# Replacements in a Minibinder Against the Thoeris Protein ThsB

The target is the bacterial Thoeris protein ThsB, a TIR-like domain-containing protein.

Target sequence: MKKLKVFISFDYEHDLDIKNNFIAQSQNVDIPFIISDISIKDPISEKWKIEARNRIQKSDCMIVLCGESTKDAKGVAAEVSIAQELNKRYILIKGRKKKEVTKPLNSLSEDQIIKWKWKDILKEINNLK

Starting binder sequence: NIEIARALIEWYRRIKRIVRREIEKAEEKARNSDAKTSKIYRQVVADLRMMWREFDRRERRAERYLAANQ

Predicted structure:
């Protein structure tokens, strides 16, 4: 009965609506995970990164909600780098249906943005088991 | 440092405005939805209000730093 703990990474300046929609929709599906943490950050200080590292370490994986400007979001890039350093799996999700989205700056070339389809999202999360 | 504190204050004020707008949108969805969906969006509002309070706390901390160091 243990559910995977998920950390949500996103750009506060542009994509808070994406995060809200994701959280709301996740409550309408029978999901094998809980959202245990949502990123809190700023683009200026370094202090939040220590807190973010601890939260990502305690999570089982990270989900990045990608919008048009995700490539410019330094906070998201830092969280992706932290996940890589900690060997945490992360999943990039297309946050806009009708617009092209971008990958975080520090993502790997082989990282794919998957479509916002709950069947595929749950499949990727189950592959972490 | 004073420059970092001023930048943080400005950024947190901007984010709080964005959060307030999202609260208003989620409250609208809660009002215009069936009971199940309304409950979901009322929880979204509660989470956004917690987030607003956290950013407000961080803004006020930066403001106190400026007051003590000017």
């Amino acid at each position: 009965m243990k559910k995977l703990k998920v950390f949500i990474s996103f750009d506060y300046e542009h994509d808070l609506d994406i995060k809200n929609n994701f959280i709301a929709q996740s409550q309408n599906v029978d999901i094998p995970f809980i959202i245990s943490d949502i990123s809190i950050k700023d683009p200026i200080s370094e202090k939040w990164k220590i807190e973010a590292r601890n939260r990502i370490q305690k999570s089982d994986c990270m989900i990045v909600l990608c919008g048009e400007s995700t490539k410019d979001a330094k906070g998201v890039a830092a969280e992706v780098s932290i996940a890589q350093e900690l060997n945490k799996r992360y999943i990039l999700i297309k946050g806009r249906k009708k617009k092209e989205v971008t990958k975080p700056l520090n993502s790997l070339s082989e990282d794919q943005i998957i479509k916002w389809k709950w069947k595929d999202i749950l499949k990727e999360i189950n592959n972490l088991k | 440092n004073i420059e970092i504190a001023r930048a943080l204050i400005e950024w947190y004020r901007r984010i709080k405005r964005i959060v307030r707008r999202e609260i208003e949108k989620a409250e609208e969805k809660a009002r215009n939805s069936d009971a199940k969906t309304s409950k979901i969006y009322r929880q979204v509002v509660a989470d956004l209000r917690m987030m607003w309070r956290e950013f407000d706390r961080r803004e006020r901390r930066a403001e106190r730093y400026l007051a003590a160091n000017q």

However plausible they appear, all structures and binding effects described here are computed rather than measured.

## Round 1: Y41W + V44I

Both replacements fall in the binder's second helix, where Y41 rests against target A24 and V44 against target N20. The predicted consequence is strengthened binding, and this variant becomes the working design.

W41 spans target N20 and A24, while binder I44 reaches N20, I23 and A24. The larger side chains probably bury more of this target helix, although their contributions cannot be separated. Elsewhere, binder A7 loosens against target I44, and binder R58 loses its salt bridge to target E51.

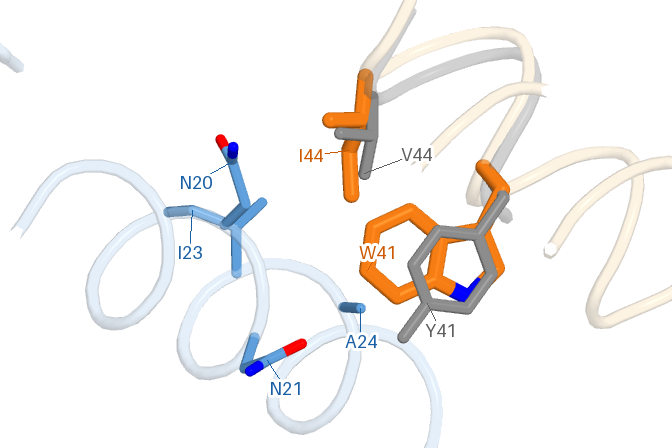
Y41W + V44I beside target N20, N21, I23 and A24, with old side chains in gray, new ones in orange and target residues in blue. Dashes in these pictures mark polar contacts in a single prediction; the text follows the consensus of the predictions, so the two can differ.

## Round 2: I18V + M51E

Binder I18, in the first helix, contacts target E13 and L16, while binder M51, in the second, lies against target Y12. According to the model, the pair likely enhances binding, and both replacements enter the working design.

V18 keeps the same partners. Binder E51 hydrogen-bonds to target Y12 and lies against both that ring and target I40. Binder V19 shifts from target L16 to Y12, and W41 gains target N21, while hydrogen bonds from binder W11 to target E13 and binder E22 to target N20 disappear. A better overall fit is possible, but no single contact explains the gain.

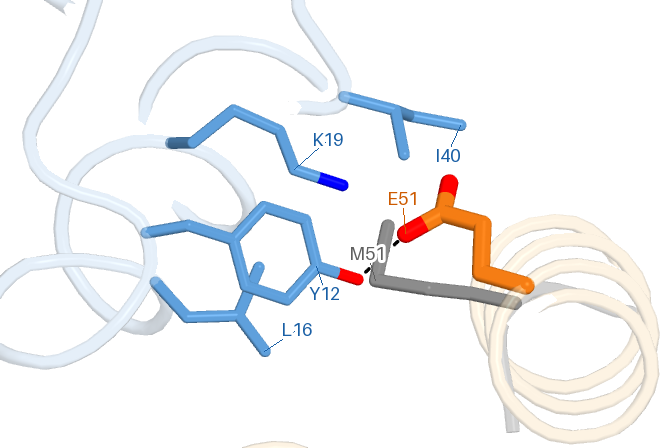
M51E beside target Y12, L16, K19 and I40.

## Round 3: A7E + E51A

Binder A7 only grazes target I44, whereas binder E51 holds the hydrogen bond to target Y12. If these replacements were made, binding would probably be about the same, so the working design stands.

E7 remains marginal, and A51 merely brushes target Y12. Binder V19 also leaves that ring, while binder E22 regains its hydrogen bond to target N20. Either the glutamate's bond is dispensable or other changes offset its loss.

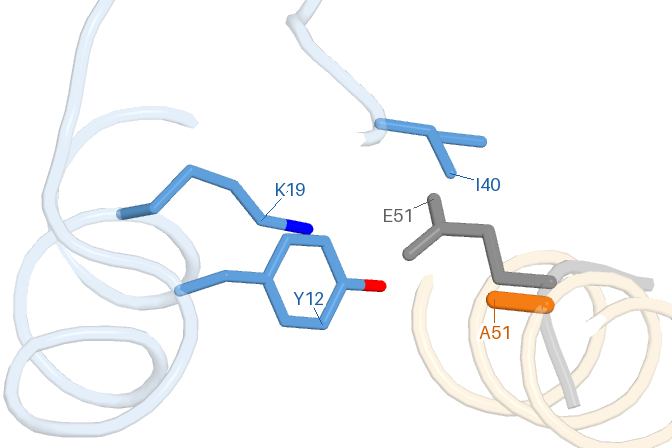
E51A beside target Y12, K19 and I40.

## Round 4: W11H + M50F

Binder W11 covers the target loop at K41, D42 and P43; binder M50 has no lasting partner. The pair can be regarded as neutral for predicted binding and is not carried forward.

H11 retains only target P43, which binder L8 now also meets, and F50 makes no stable contact. The tryptophan's broad coverage apparently contributes less than its size suggests.

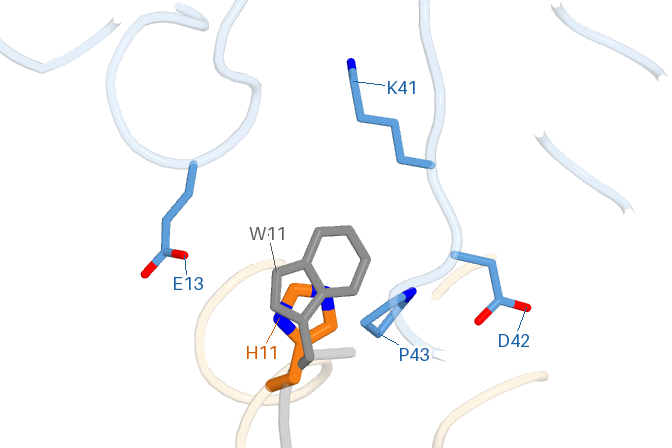
W11H beside target E13, K41, D42 and P43.

## Round 5: I4A + W11F

Binder I4 brushes target I44, and W11 lies along target K41, D42 and P43. On a first computed assessment, the pair seems binding-neutral, and the working design is unchanged.

A4 settles against target I44, while F11 only skims target K41. Binder L8 again picks up target P43, which may help compensate for a smaller ring at position 11.

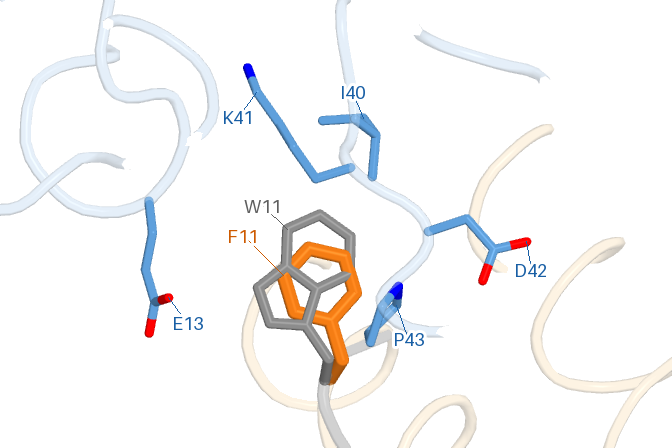
W11F beside target E13, I40, K41, D42 and P43.

## Round 6: K29Q + I40S

Binder K29 hydrogen-bonds to target N21, and binder I40 rests on target A24 and Q27. The expected consequence is preserved binding, and neither replacement is kept.

Q29 loses its hold on the target. S40 gives up A24 but stays against Q27 and hydrogen-bonds to it. A small hydroxyl side chain plausibly suits this amide neighbor, and the lysine's bond appears expendable.

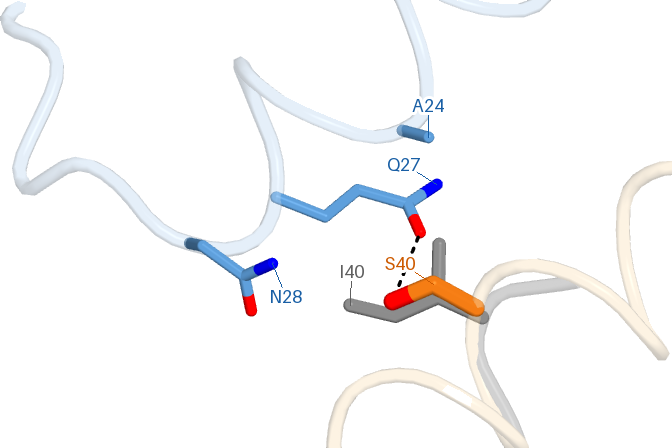
I40S beside target A24, Q27 and N28.

## Round 7: Y12L + E51N

Binder Y12 hydrogen-bonds to target D42, and binder E51 to target Y12. The model indicates that these replacements likely have little effect on binding, so the working design remains.

L12 has no persistent contact. N51 preserves the hydrogen bond without the glutamate's packing, and binder E22 again bonds to target N20. Together with the alanine variant, this suggests that position 51 does not require a negative charge.

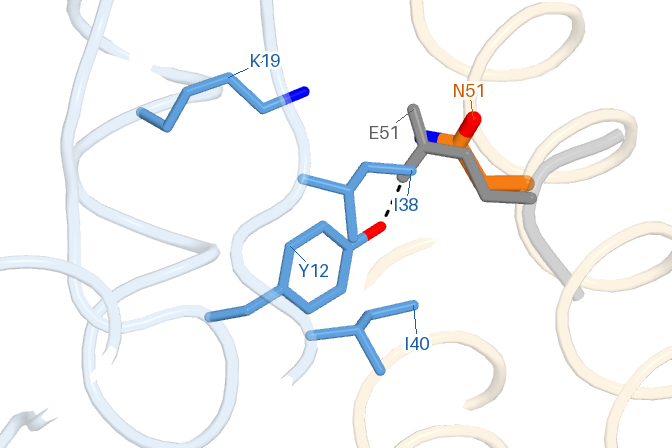
E51N beside target Y12, K19, I38 and I40.

## Round 8: L8Y + F55S

Binder L8 sits against target D42 and I44, and binder F55 against target Y12 and I40. With both replaced, binding would probably be little altered, and the variant is set aside.

Y8 keeps the leucine's partners, adds target P43 and hydrogen-bonds to D42. S55 scarcely reaches target I40, although binder E54 now meets it. Binder K36 bonds to the backbone of target N28, while binder I15 leaves target E13. These gains and losses may roughly cancel.

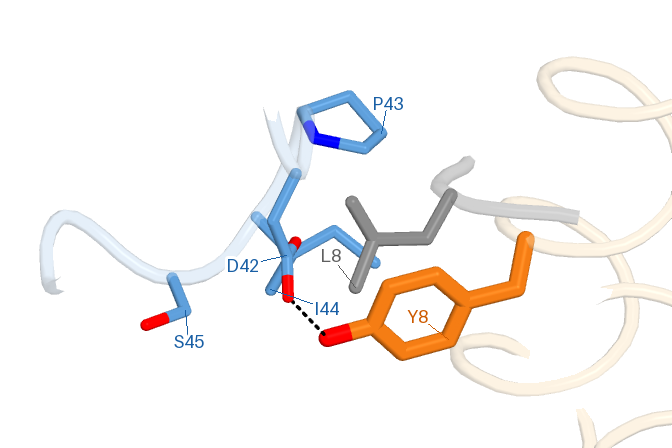
L8Y beside target D42, P43, I44 and S45.

## Round 9: V18F + W41Q

Binder V18 contacts target E13 and L16, and binder W41 covers target N20, N21 and A24. This pair is best understood as a large downgrade to predicted binding, and it is discarded.

F18 keeps only E13, and Q41 makes no lasting contact. Binder K29 loses its bond to target N21, although binder W11 regains one to E13. Glutamine probably cannot cover the target helix as an aromatic ring does, and phenylalanine may be too bulky for a site that accepts valine and isoleucine. Either or both could be responsible.

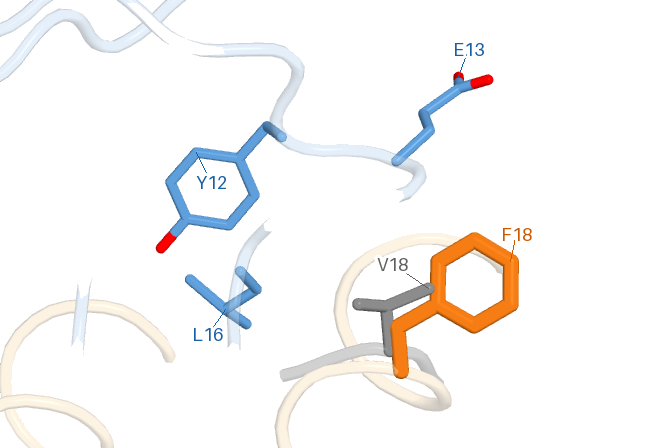
V18F beside target Y12, E13 and L16.

## Round 10: F55I + R61I

Binder F55 lies against target Y12 and I40, while binder R61 has no stable partner. At first inspection, the modelled binding seems unaffected, and the working design is retained.

I55 touches only target I40, and I61 remains unengaged. Binder W11 takes up contact with target I40 as binder E51 loses it, and binder K36 engages target N28. As in round 8, an aromatic ring at position 55 appears optional.

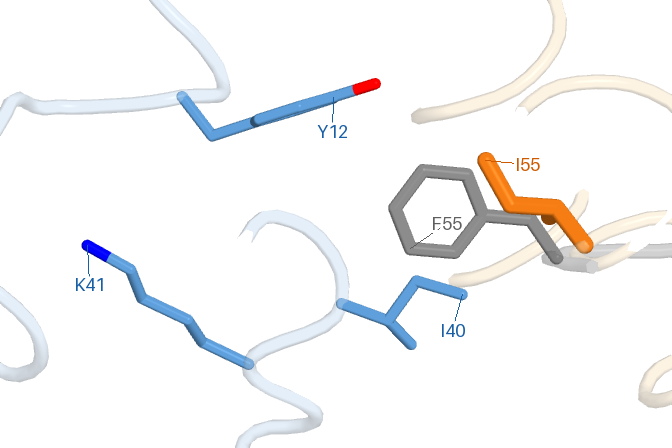
F55I beside target Y12, I40 and K41.

## Round 11: A7M + I40A

Binder A7 is at the fringe of target I44, and binder I40 meets target A24 and Q27. The computed consequence is essentially unchanged binding, so neither replacement is adopted.

The longer M7 reaches target I44 properly, while A40 keeps only Q27. Since both alanine and serine are tolerated, contact between position 40 and target A24 is probably of minor importance.

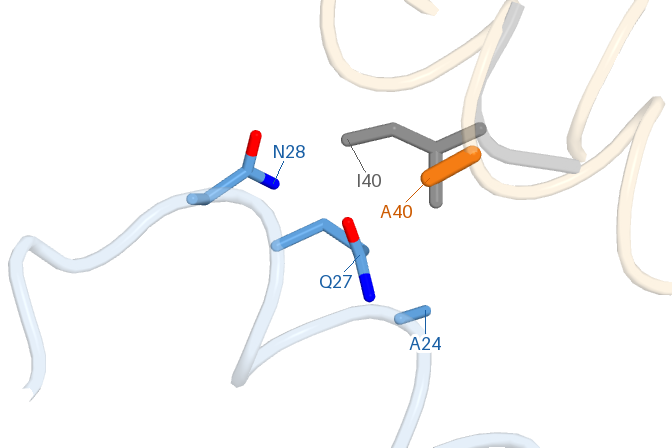
I40A beside target A24, Q27 and N28.

## Round 12: A7E + L8Q

Binder A7 lightly touches target I44, and L8 contacts both that residue and target D42. By the model's account, the pair likely makes no difference to binding, and the working design stays.

E7 is again peripheral. Q8 remains against target I44 and hydrogen-bonds to D42. Glutamine may suit this mixed surface because it offers methylene groups to the isoleucine and an amide to the carboxylate.

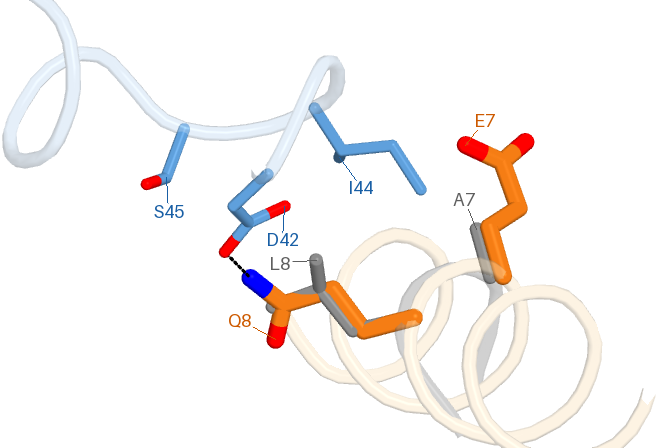
L8Q + A7E beside target D42, I44 and S45.

## Round 13: R14K + I40S

Binder R14 forms a salt bridge with target E13, and binder I40 rests on target A24 and Q27. Were both replaced, binding would probably stay at its present level, so the variant is not taken forward.

K14 preserves the salt bridge and lies along E13, as befits another long, positive side chain. S40 repeats its hydrogen bond to Q27, and binder A7 closes on target I44. The chemistry appears largely conserved.

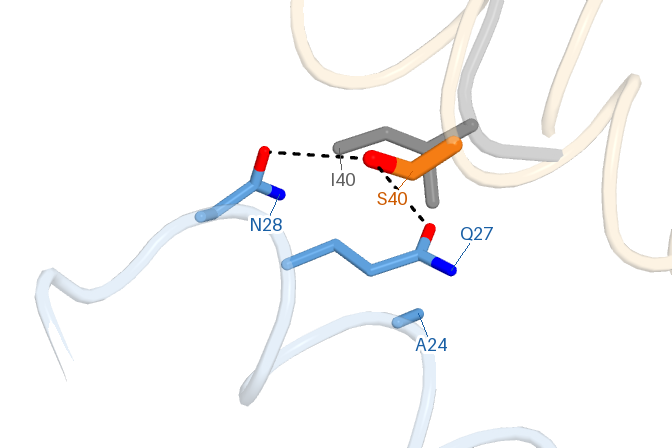
I40S beside target A24, Q27 and N28.

## Round 14: R14Y + E22Q

Binder R14 pairs with target E13. Binder E22 contacts target L16 and D17, placing two negative charges close together. The replacements amount to a neutral change in predicted binding and are not retained.

Y14 lies against E13 and substitutes a hydrogen bond for the salt bridge. Q22 keeps both partners without the like-charge pairing. Binder V18 loses target L16, while binder E54 gains target I40. Relief of repulsion may balance the lost bridge, or neither may matter much.

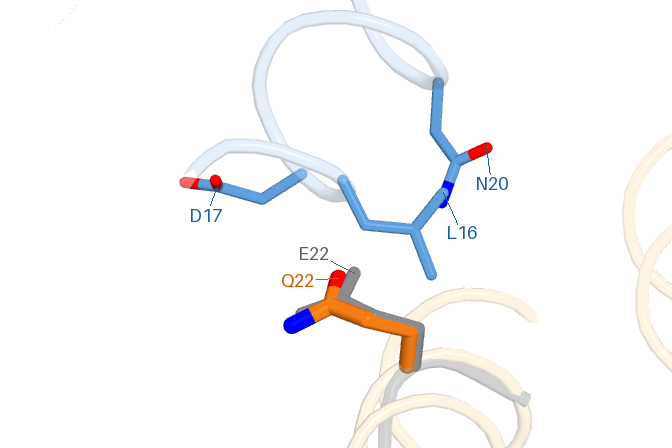
E22Q beside target L16, D17 and N20.

## Round 15: E22R + I40Q

Binder E22 sits by target L16 and the like-charged D17, and binder I40 by target A24 and Q27. Even at a glance, the computation suggests that this pair greatly hurts binding, and the working design is kept.

The variant cannot be placed reliably on the target, so contacts offer no explanation. Arginine might be expected to complement D17, but it could be too long for a site that accepts glutamate and glutamine. Glutamine could likewise fit poorly where isoleucine, serine and alanine are tolerated. Neither replacement is tested alone.

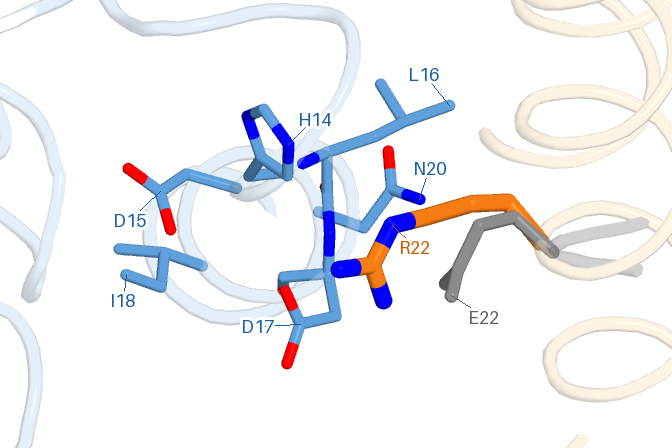
E22R, with the variant laid onto the earlier design's pose, beside target H14, D15, L16, D17, I18 and N20.

## Round 16: I4V + Y12N

Binder I4 skims target I44, and binder Y12 hydrogen-bonds to target D42. The predicted consequence is comparable binding, leaving the working design in place.

V4 stays marginal and N12 has no stable partner, while binder R58 bonds to the backbone of target K41. As in round 7, the tyrosine's hydrogen bond seems dispensable.

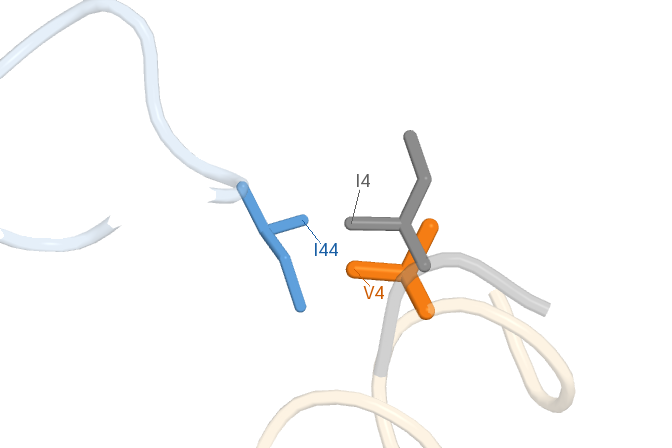
I4V beside target I44.

## Round 17: L8V + R58Q

Binder L8 contacts target D42 and I44, while binder R58 just reaches target I40. From the model's results, binding is likely unaffected, and neither replacement is carried forward.

The shorter V8 keeps only target I44, and Q58 has no lasting contact. Every residue tried at position 8 touches that isoleucine, which may be the position's more useful role.

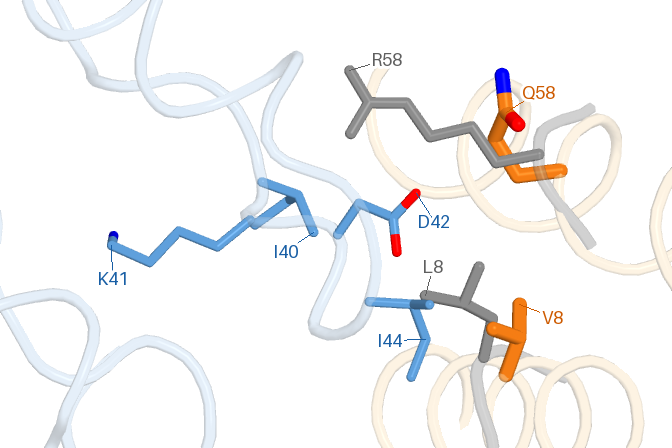
L8V + R58Q beside target I40, K41, D42 and I44.

## Round 18: A7M + K25E

Binder A7 and K25 make only glancing contact with target I44 and D17, respectively. If both were replaced, binding would probably be much the same, and the working design is again retained.

M7 rests against target I44, while E25 has no persistent partner. Both positions seem too peripheral to exert much influence.

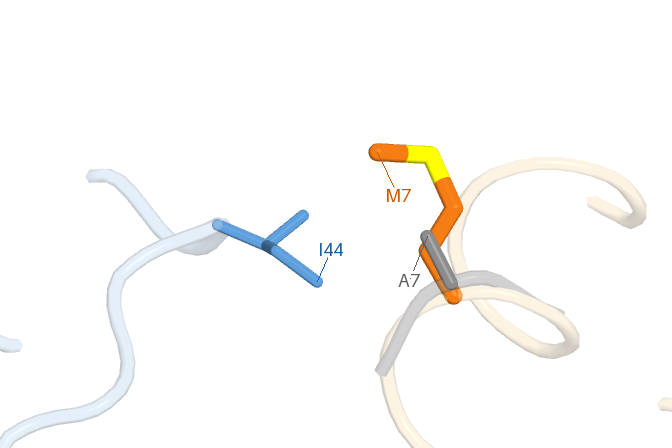
A7M beside target I44.

## The final design

The best design is that of round 2, carrying I18V + Y41W + V44I + M51E. Its predicted binding is far better than that of the starting binder, and its interface is modelled with confidence.

Final binder sequence: NIEIARALIEWYRRIKRVVRREIEKAEEKARNSDAKTSKIWRQIVADLRMEWREFDRRERRAERYLAANQ

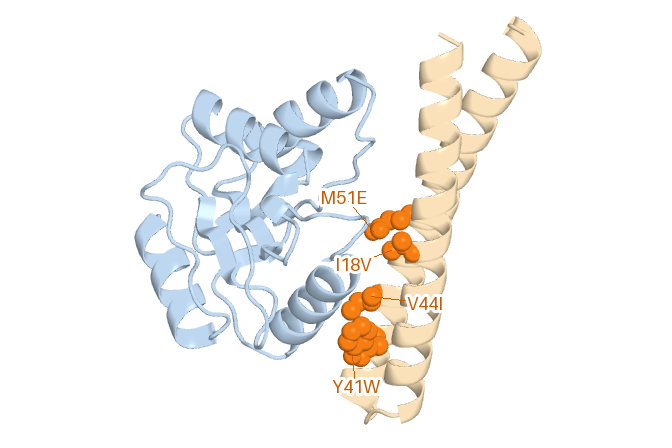
The final complex, with the target in pale blue, the binder in pale orange and side chains that differ from the start as orange spheres.

## What the target wants from a binder

The predictions favor broad coverage of the target helix at N20, N21, I23 and A24, supplied by a large aromatic residue at binder position 41 and a branched hydrophobic one at 44. They also favor a compact aliphatic residue at binder position 18, against target E13 and L16. Binder I15, V19 and L48 add nonpolar contact around target Y12 and L16, although their importance is untested. Glutamate at binder position 51 suits target Y12, but asparagine and alanine are tolerated.

The target loop from I40 to I44 appears more permissive, accepting varied side chains at binder positions 4, 7, 8, 11, 12 and 55. Binder position 14 can meet target E13 with either a positive charge or a hydrogen-bond donor. Position 22 accepts glutamate or glutamine, and position 40 isoleucine or a small residue.

The predictions argue against combining a bulky ring at 18 with loss of the ring at 41, and against combining arginine at 22 with glutamine at 40. Because every replacement is tested in a pair, these preferences apply most securely to the combinations examined.